Refining a minibinder against an Acetobacter Lrp/AsnC regulator

A methionine on a β-strand of the target, the Acetobacter transcriptional regulator Lrp/AsnC, offers a binder both a backbone to pair with and a nonpolar side chain to cover. A 68-residue minibinder meets this site with a short strand and two helices. All structures and effects described here come from computer prediction, and none has been confirmed by experiment.

Target sequence: MSLKLDHLDRALLRTLQQDASLSQRDLAEKVGMSQNACWRRLQALKAAGILRGQTVVLDRASIEMDLTVIVLVKTRHHAKEWLDNFKKVVLSIPNIVDFYRIAGDYDYMLKIVAKDMNAFDTIYRRMIEHIDLDTVTSYMAMEAIADNRPLPL

Starting binder: MVRFELPKSKDPKLYQEYLNLLNRAFKKFVRNMRKAPDSDEKERLRIMRDFEKDFQKQLKEYNKKRKQ

The predicted pose of the binder on its target:
């Protein structure tokens, strides 16, 4: 089943990405449709899997998550069992907030957030203790100029 | 760009000293970036370069000691 997004669907999604705390009444009014039409469109977007849910955005400095490290991993292990173990270990570590399989000179990219260098070291040791990694290259993010921006619609 | 290296040492005290020095430099970097106005790109770039220099200095000194 595919759902084709029209301009009202896109306006709803744009508005929700900016403020998901709006009531359905306020959301419908802001986009220019009836509450019933808004409800129907939201149900269709959820059923289609386009609207996956809601979350909140936190200020990293306020919760003392001041360090972000981009970790690039190269491995010569390409068996399913190795990857399943790698996924299991990585997904068990909440500080690893992004995990991508990538193309190019490296095979995976991780984004790790931590309080400081000591916290990062603990996270890194936990990850490598259980996984045979060939090459690991890390880059500290000096500044988050932009992250987690809304998707364009 | 700051490559972030934490090479192991046979001497755990030496390694922890390296982490402590890096962490001190990092805390200073965070504080200075918070104080610098977003519009002052030159000051922000200077703070980033100072951290990179400090990091490379600490890594160089650590590597020299751990290879002995």
């Amino acid at each position: 089943m595919s759902l084709k997004l029209d301009h009202l669907d896109r306006a709803l999604l744009r508005t929700l990405q900016q403020d998901a705390s709006l009531s359905q009444r306020d959301l419908a009014e802001k986009v220019g449709m009836s509450q019933n039409a808004c409800w129907r469109r939201l149900q269709a977007l959820k059923a289609a899997g386009i609207l996956r849910g809601q979350t909140v955005v936190l200020d990293r400095a306020s919760i003392e998550m001041d360090l972000t490290v981009i970790v690039l991993v190269k491995t010569r292990h390409h068996a399913k069992e190795w990857l399943d173990n790698f996924k299991k270990v990585v997904l068990s570590i909440p500080n690893i907030v992004d995990f991508y399989r990538i193309a190019g000179d490296y095979d995976y990219m991780l984004k790790i957030v931590a309080k400081d260098m000591n916290a990062f070291d603990t996270i890194y040791r936990r990850m490598i203790e259980h996984i045979d990694l060939d090459t690991v290259t890390s880059y500290m993010a000096m500044e988050a100029i932009a992250d987690n921006r809304p998707l364009p619609l | 760009m700051v490559r972030f290296e934490l090479p192991k040492s046979k001497d755990p005290k030496l390694y922890q000293e390296y982490l402590n020095l890096l962490n001190r430099a990092f805390k200073k970097f965070v504080r200075n970036m918070r104080k610098a106005p977003d519009s002052d790109e030159k000051e922000r770039l200077r703070i980033m370069r100072d951290f990179e220099k400090d990091f490379q200095k600490q890594l160089k000194e650590y590597n020299k000691k751990r290879k002995q």

The methionine is target M140. On the binder's strand, V2 forms a backbone hydrogen bond with it, while F4 does the same with target S138. The binder's first helix crosses target M117 and D121, and its second reaches target M142 and E143. Each variant is built on the running best and compared with it.

1. L19→V, in the binder's first helix, is predicted to improve binding. Leucine and valine both rest against target D121, so the differences lie nearby. Binder L6 now reaches target Y124, L22 meets target M117, and N23 touches target N118, while binder Q16 loses its hydrogen bond to N118 and F29 leaves target M140. The shorter side chain may let the helix settle more comfortably. This variant becomes the running best.

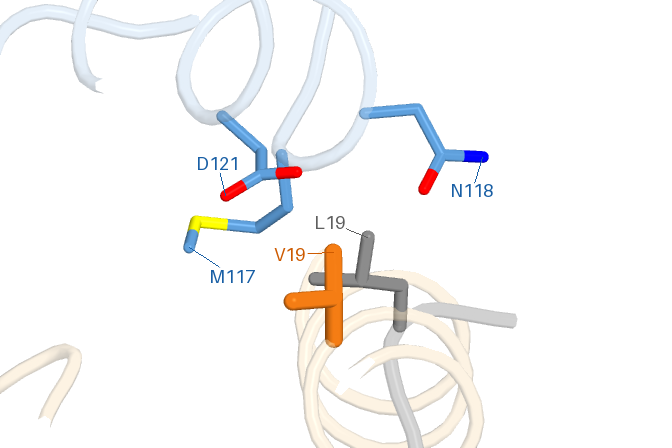
L19→V with the old side chain in gray, the new one in orange, and target M117, N118 and D121 in blue. Each close-up shows one of several predicted models, with close polar atoms joined by dashes; the description keeps to bonds found in a majority of the models.

2. F4→Y + V19→I + F26→H underperforms in silico. On the strand, tyrosine keeps most of the phenylalanine's contacts but loses target M140. In the first helix, isoleucine adds contact with target N118, while histidine gives up target D116 and M140. More polar rings may cover this largely nonpolar patch less well, although no single substitution can be blamed.

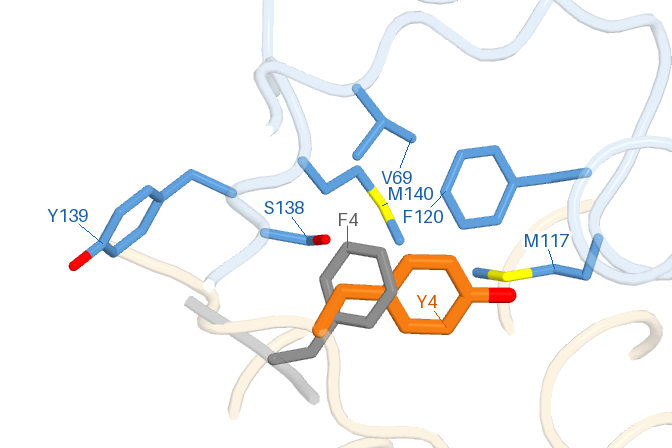
F4→Y with target V69, M117, F120, S138, Y139 and M140.

3. With E5→Q + F51→Y, predicted binding is weaker. Binder loop residue 5 only grazes target V136 and T137 in either form. In the second helix, F51 lies against target M140 and M142, whereas tyrosine retains only M140. That loss is a plausible cause, though the removal of a charge at position 5 may also matter.

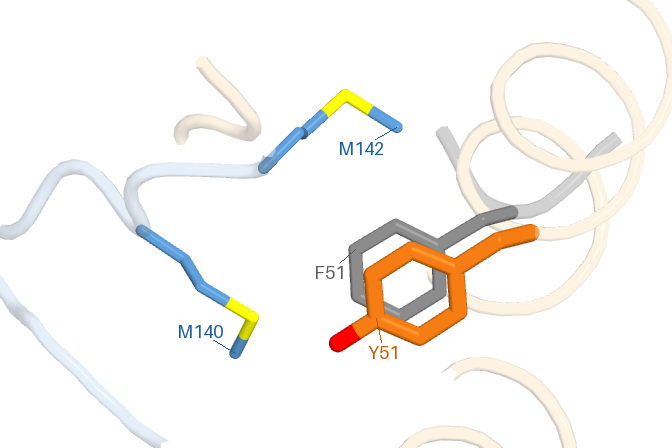
F51→Y beside target M140 and M142.

4. L6→F, in the loop after the binder's strand, comes out behind in the prediction. Leucine touches target F120 and Y124, but phenylalanine reaches only F120. Binder F4 and F29 gain contacts, while L22, N23 and K27 lose some along target D116 to N118. The larger, rigid ring may shift how the first helix sits.

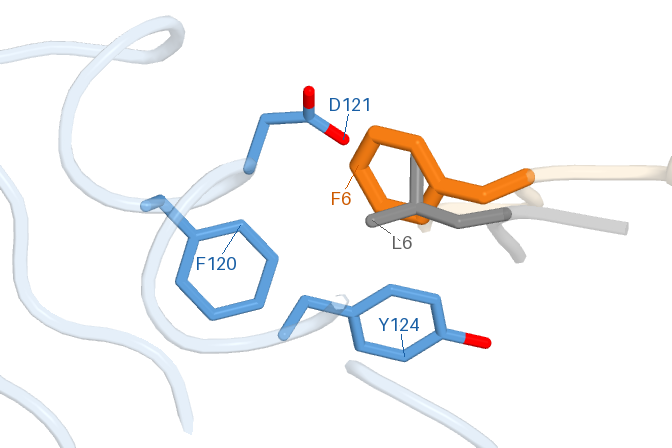
L6→F with target F120, D121 and Y124.

5. N23→H + R44→N + F51→K is predicted to impair binding severely. In the running best, binder N23 hydrogen-bonds from the first helix to the backbone of target M117. On the second helix, R44 forms a salt bridge with target E143, and F51 covers target M140 and M142. The variant cannot be placed reliably on the target, so it is unclear which change does the damage.

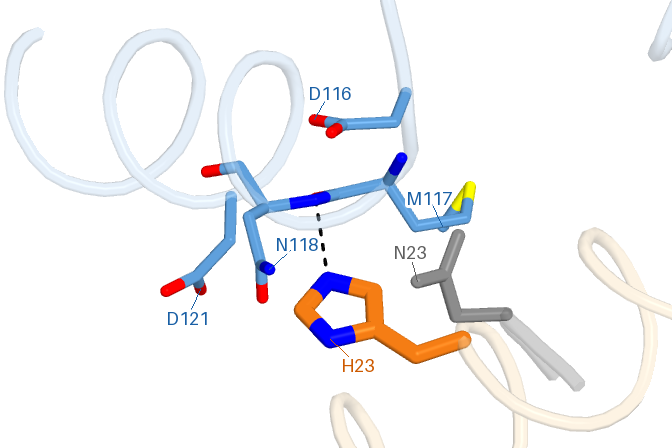
N23→H with target D116, M117, N118 and D121.

6. For V2→I + R3→E + L6→F, the predicted effect is negative. Both strand positions keep their target partners, despite the charge reversal at position 3. Phenylalanine again misses target Y124, and binder L22 and F55 lose their contacts with the target's methionines. Since L6→F is unfavorable alone, it probably contributes here.

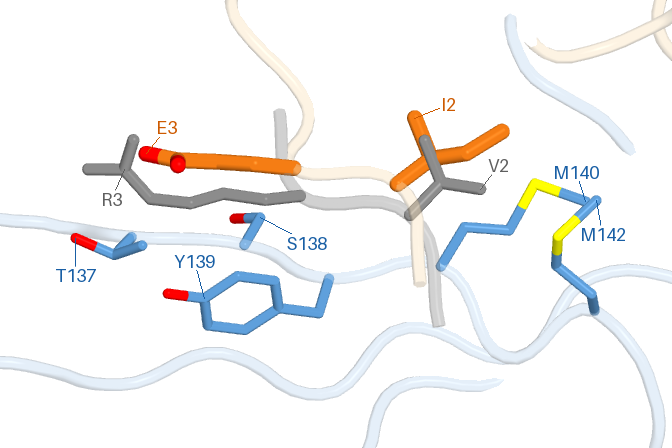
V2→I + R3→E alongside target T137, S138, Y139, M140 and M142.

7. V2→I alone leaves predicted binding essentially unchanged. Isoleucine preserves both the backbone hydrogen bond to target M140 and the contact with target M142, as suits an exchange between β-branched residues on a strand. This suggests that the previous setback comes from the other substitutions. The running best keeps valine.

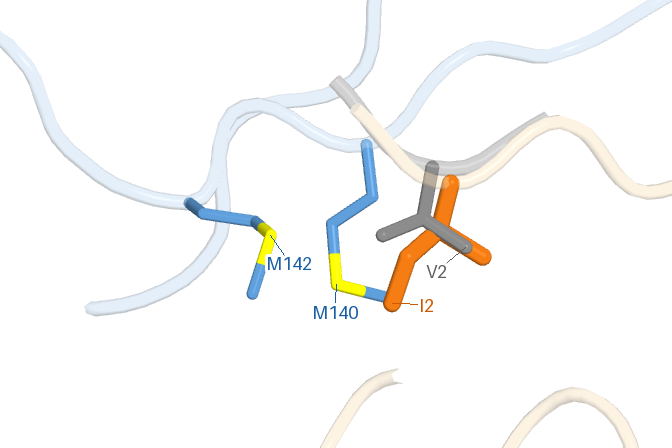
V2→I beside target M140 and M142.

8. V19→Q is predicted to impair binding. Glutamine stays against target D121 and adds a hydrogen bond to the backbone of target M117, but binder L6 loses its hold on target F120 and Y124. A new hydrogen bond need not repay lost nonpolar contact, and position 19 appears to suit a compact side chain.

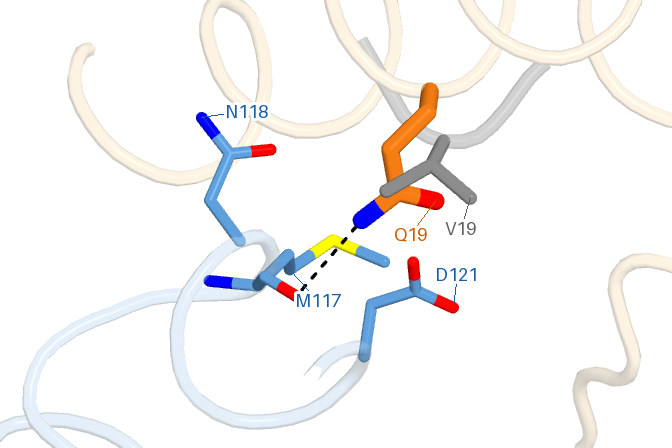
V19→Q with target M117, N118 and D121.

9. V2→L + Y15→R comes out ahead in the prediction. Leucine maintains the strand pairing with target M140, though in this model it loses contact with target M142. In the first helix, arginine replaces tyrosine's hydrogen bond to target D121 with a salt bridge, which may outweigh its closeness to the positively charged target R125. Binder E5 and R34 also gain hydrogen bonds, to target T137 and the backbone of target A61 respectively. Neither substitution is tested alone, and both pass into the running best.

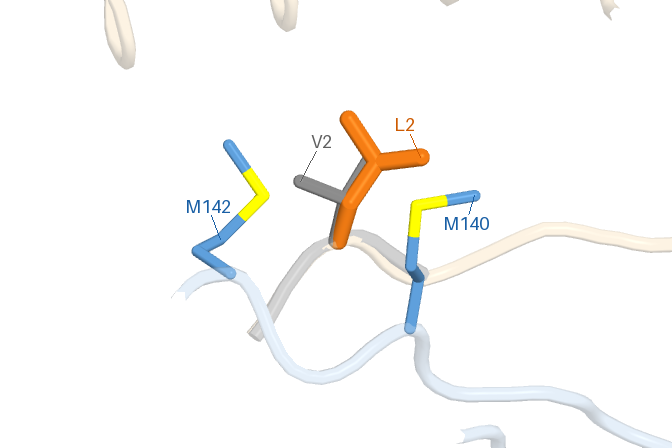
V2→L beside target M140 and M142.

10. K8→L + F51→H + L59→E outperforms the running best in silico. Loop residue 8 still touches target I128, now with a fully nonpolar side chain that may suit it better. In the second helix, histidine keeps both target M140 and M142, unlike the earlier tyrosine, and position 59 has no lasting target contact in either form. The only new contact is between binder M1 and target A141, so the contacts explain little of the gain. All three substitutions are carried forward.

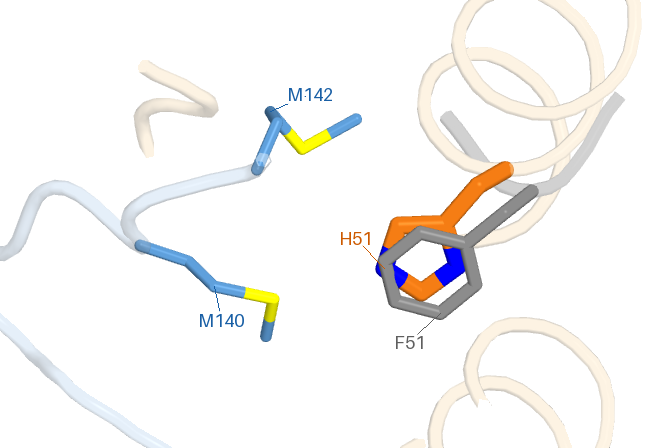
F51→H beside target M140 and M142.

11. N23→F + F26→V makes predicted binding far weaker. Phenylalanine's side chain cannot supply the hydrogen bond that binder N23 makes to the backbone of target M117. Valine is probably too small to span target D66, L67, D116, M117 and M140 as F26 does. No dependable bound arrangement emerges, and either change in the first helix could be responsible.

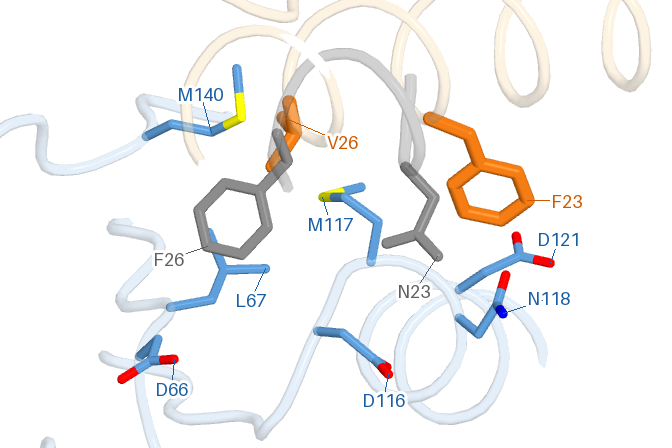
N23→F + F26→V with target D66, L67, D116, M117, N118, D121 and M140.

12. N23→F + F55→L falls far behind in the prediction. It removes the same asparagine, along with a ring in the second helix that covers target M117 and M140, and the binder's placement is again uncertain. Every variant so far that replaces N23 behaves this way, which points to its importance without isolating it.

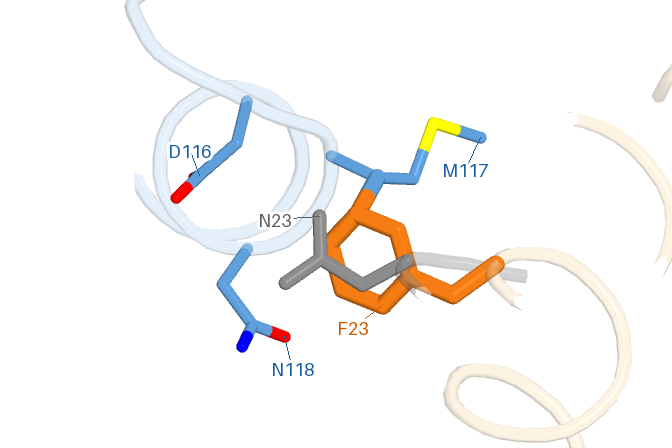
N23→F with target D116, M117 and N118.

13. The predicted effect of L2→G + M33→R is negative. Glycine keeps the backbone hydrogen bond to target M140 but has no side chain for target M142, which leucine touches in the current running best. Its flexibility may also loosen the strand. Position 33, in the first helix, stays at the fringe of the interface, making glycine the likelier cause.

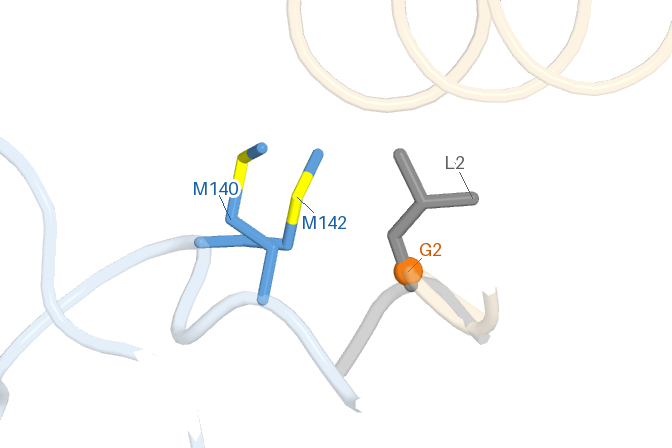
L2→G beside target M140 and M142.

14. M48→Q, in the second helix, comes out about level in the prediction. Glutamine, similar in length to methionine, still meets target M142 but no longer touches target E143. That contact seems to matter little, and the running best retains methionine.

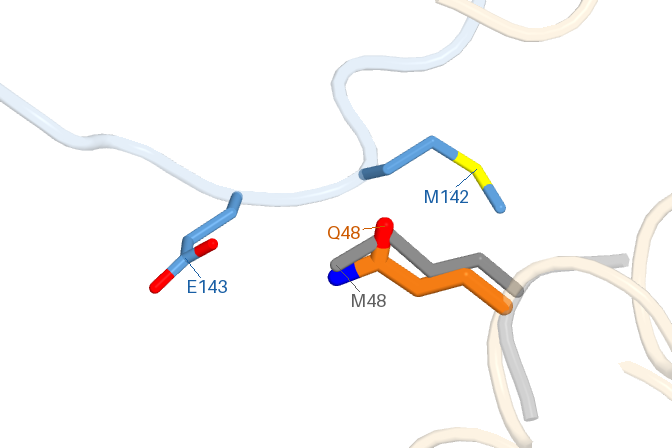
M48→Q beside target M142 and E143.

15. F4→Q underperforms by a wide margin in silico. The strand's backbone hydrogen bond to target S138 survives, as does contact with target M140, but the packing against target V69, M117, F120 and S138 disappears. This single substitution suggests that strand pairing is not enough: the pocket also needs a large nonpolar side chain.

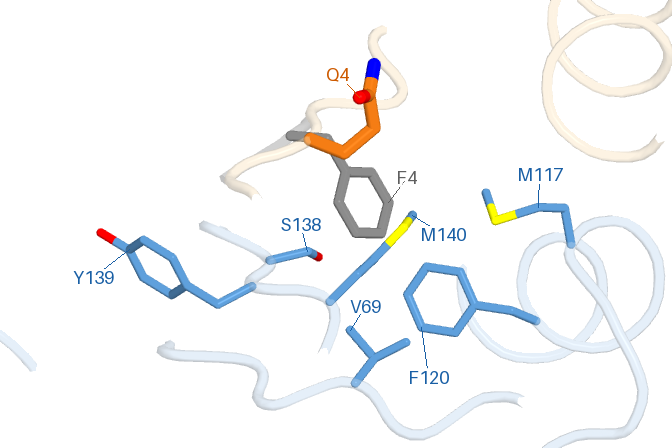
F4→Q with target V69, M117, F120, S138, Y139 and M140.

16. With E5→H + L22→Y, predicted binding is much weaker. In the loop, histidine makes firmer contact with target T137 than glutamate does. In the first helix, tyrosine touches target M117 just as leucine does. The contacts do not explain so large a drop, although the bulkier, more polar tyrosine may fit poorly. Neither substitution is kept.

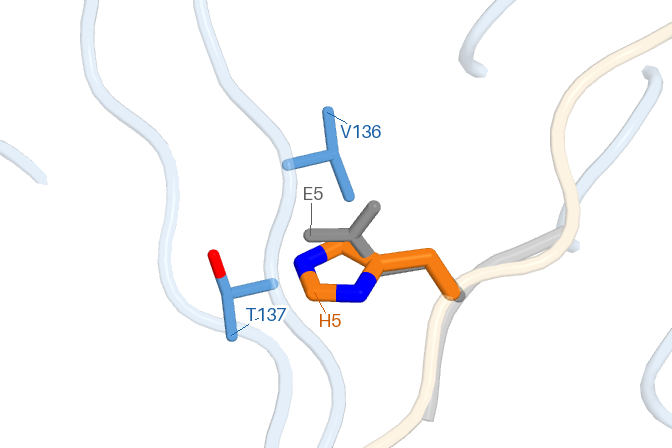
E5→H beside target V136 and T137.

The overall best is variant 10, which carries V2→L + K8→L + Y15→R + L19→V + F51→H + L59→E. Its predicted binding is far stronger than that of the starting design, and its interface is modelled with confidence.

Final binder: MLRFELPLSKDPKLRQEYVNLLNRAFKKFVRNMRKAPDSDEKERLRIMRDHEKDFQKQEKEYNKKRKQ

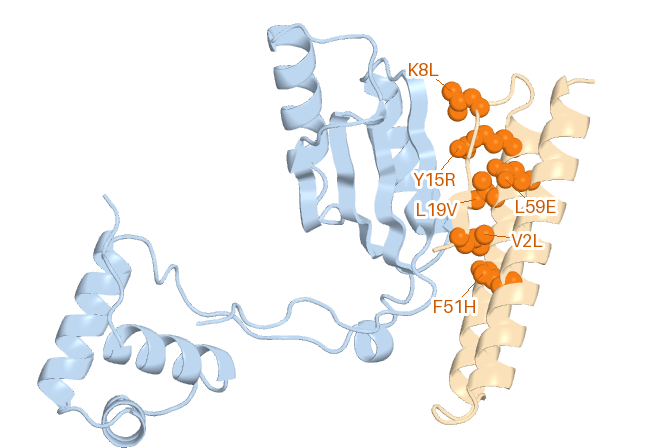
The final complex, with the target in pale blue, the binder in pale orange, and side chains that differ from the start as orange spheres.

The predictions favor a binder that pairs its strand with target S138 and M140 and sets phenylalanine at position 4 against target V69, M117 and F120. Aliphatic side chains suit binder positions 2 and 8, and leucine at 6 spans target F120 and Y124. Along the first helix, they favor a compact valine at 19. Combined substitutions give less direct support to arginine at 15 opposite target D121, leucine at 22, a hydrogen-bonding asparagine at 23 and phenylalanine at 26. On the second helix, rings at 51 and 55 cover the target's methionines, while position 48 tolerates glutamine. Binder K27, R34 and R44 complete the interface with salt bridges to target D116, D66 and E143.

The clearest things to avoid, by prediction, are glutamine at binder position 4 or 19 and phenylalanine at 6. Variants with glycine at 2, tyrosine at 22, or a replacement for N23 or F26 also fare poorly, though each of these carries other substitutions too.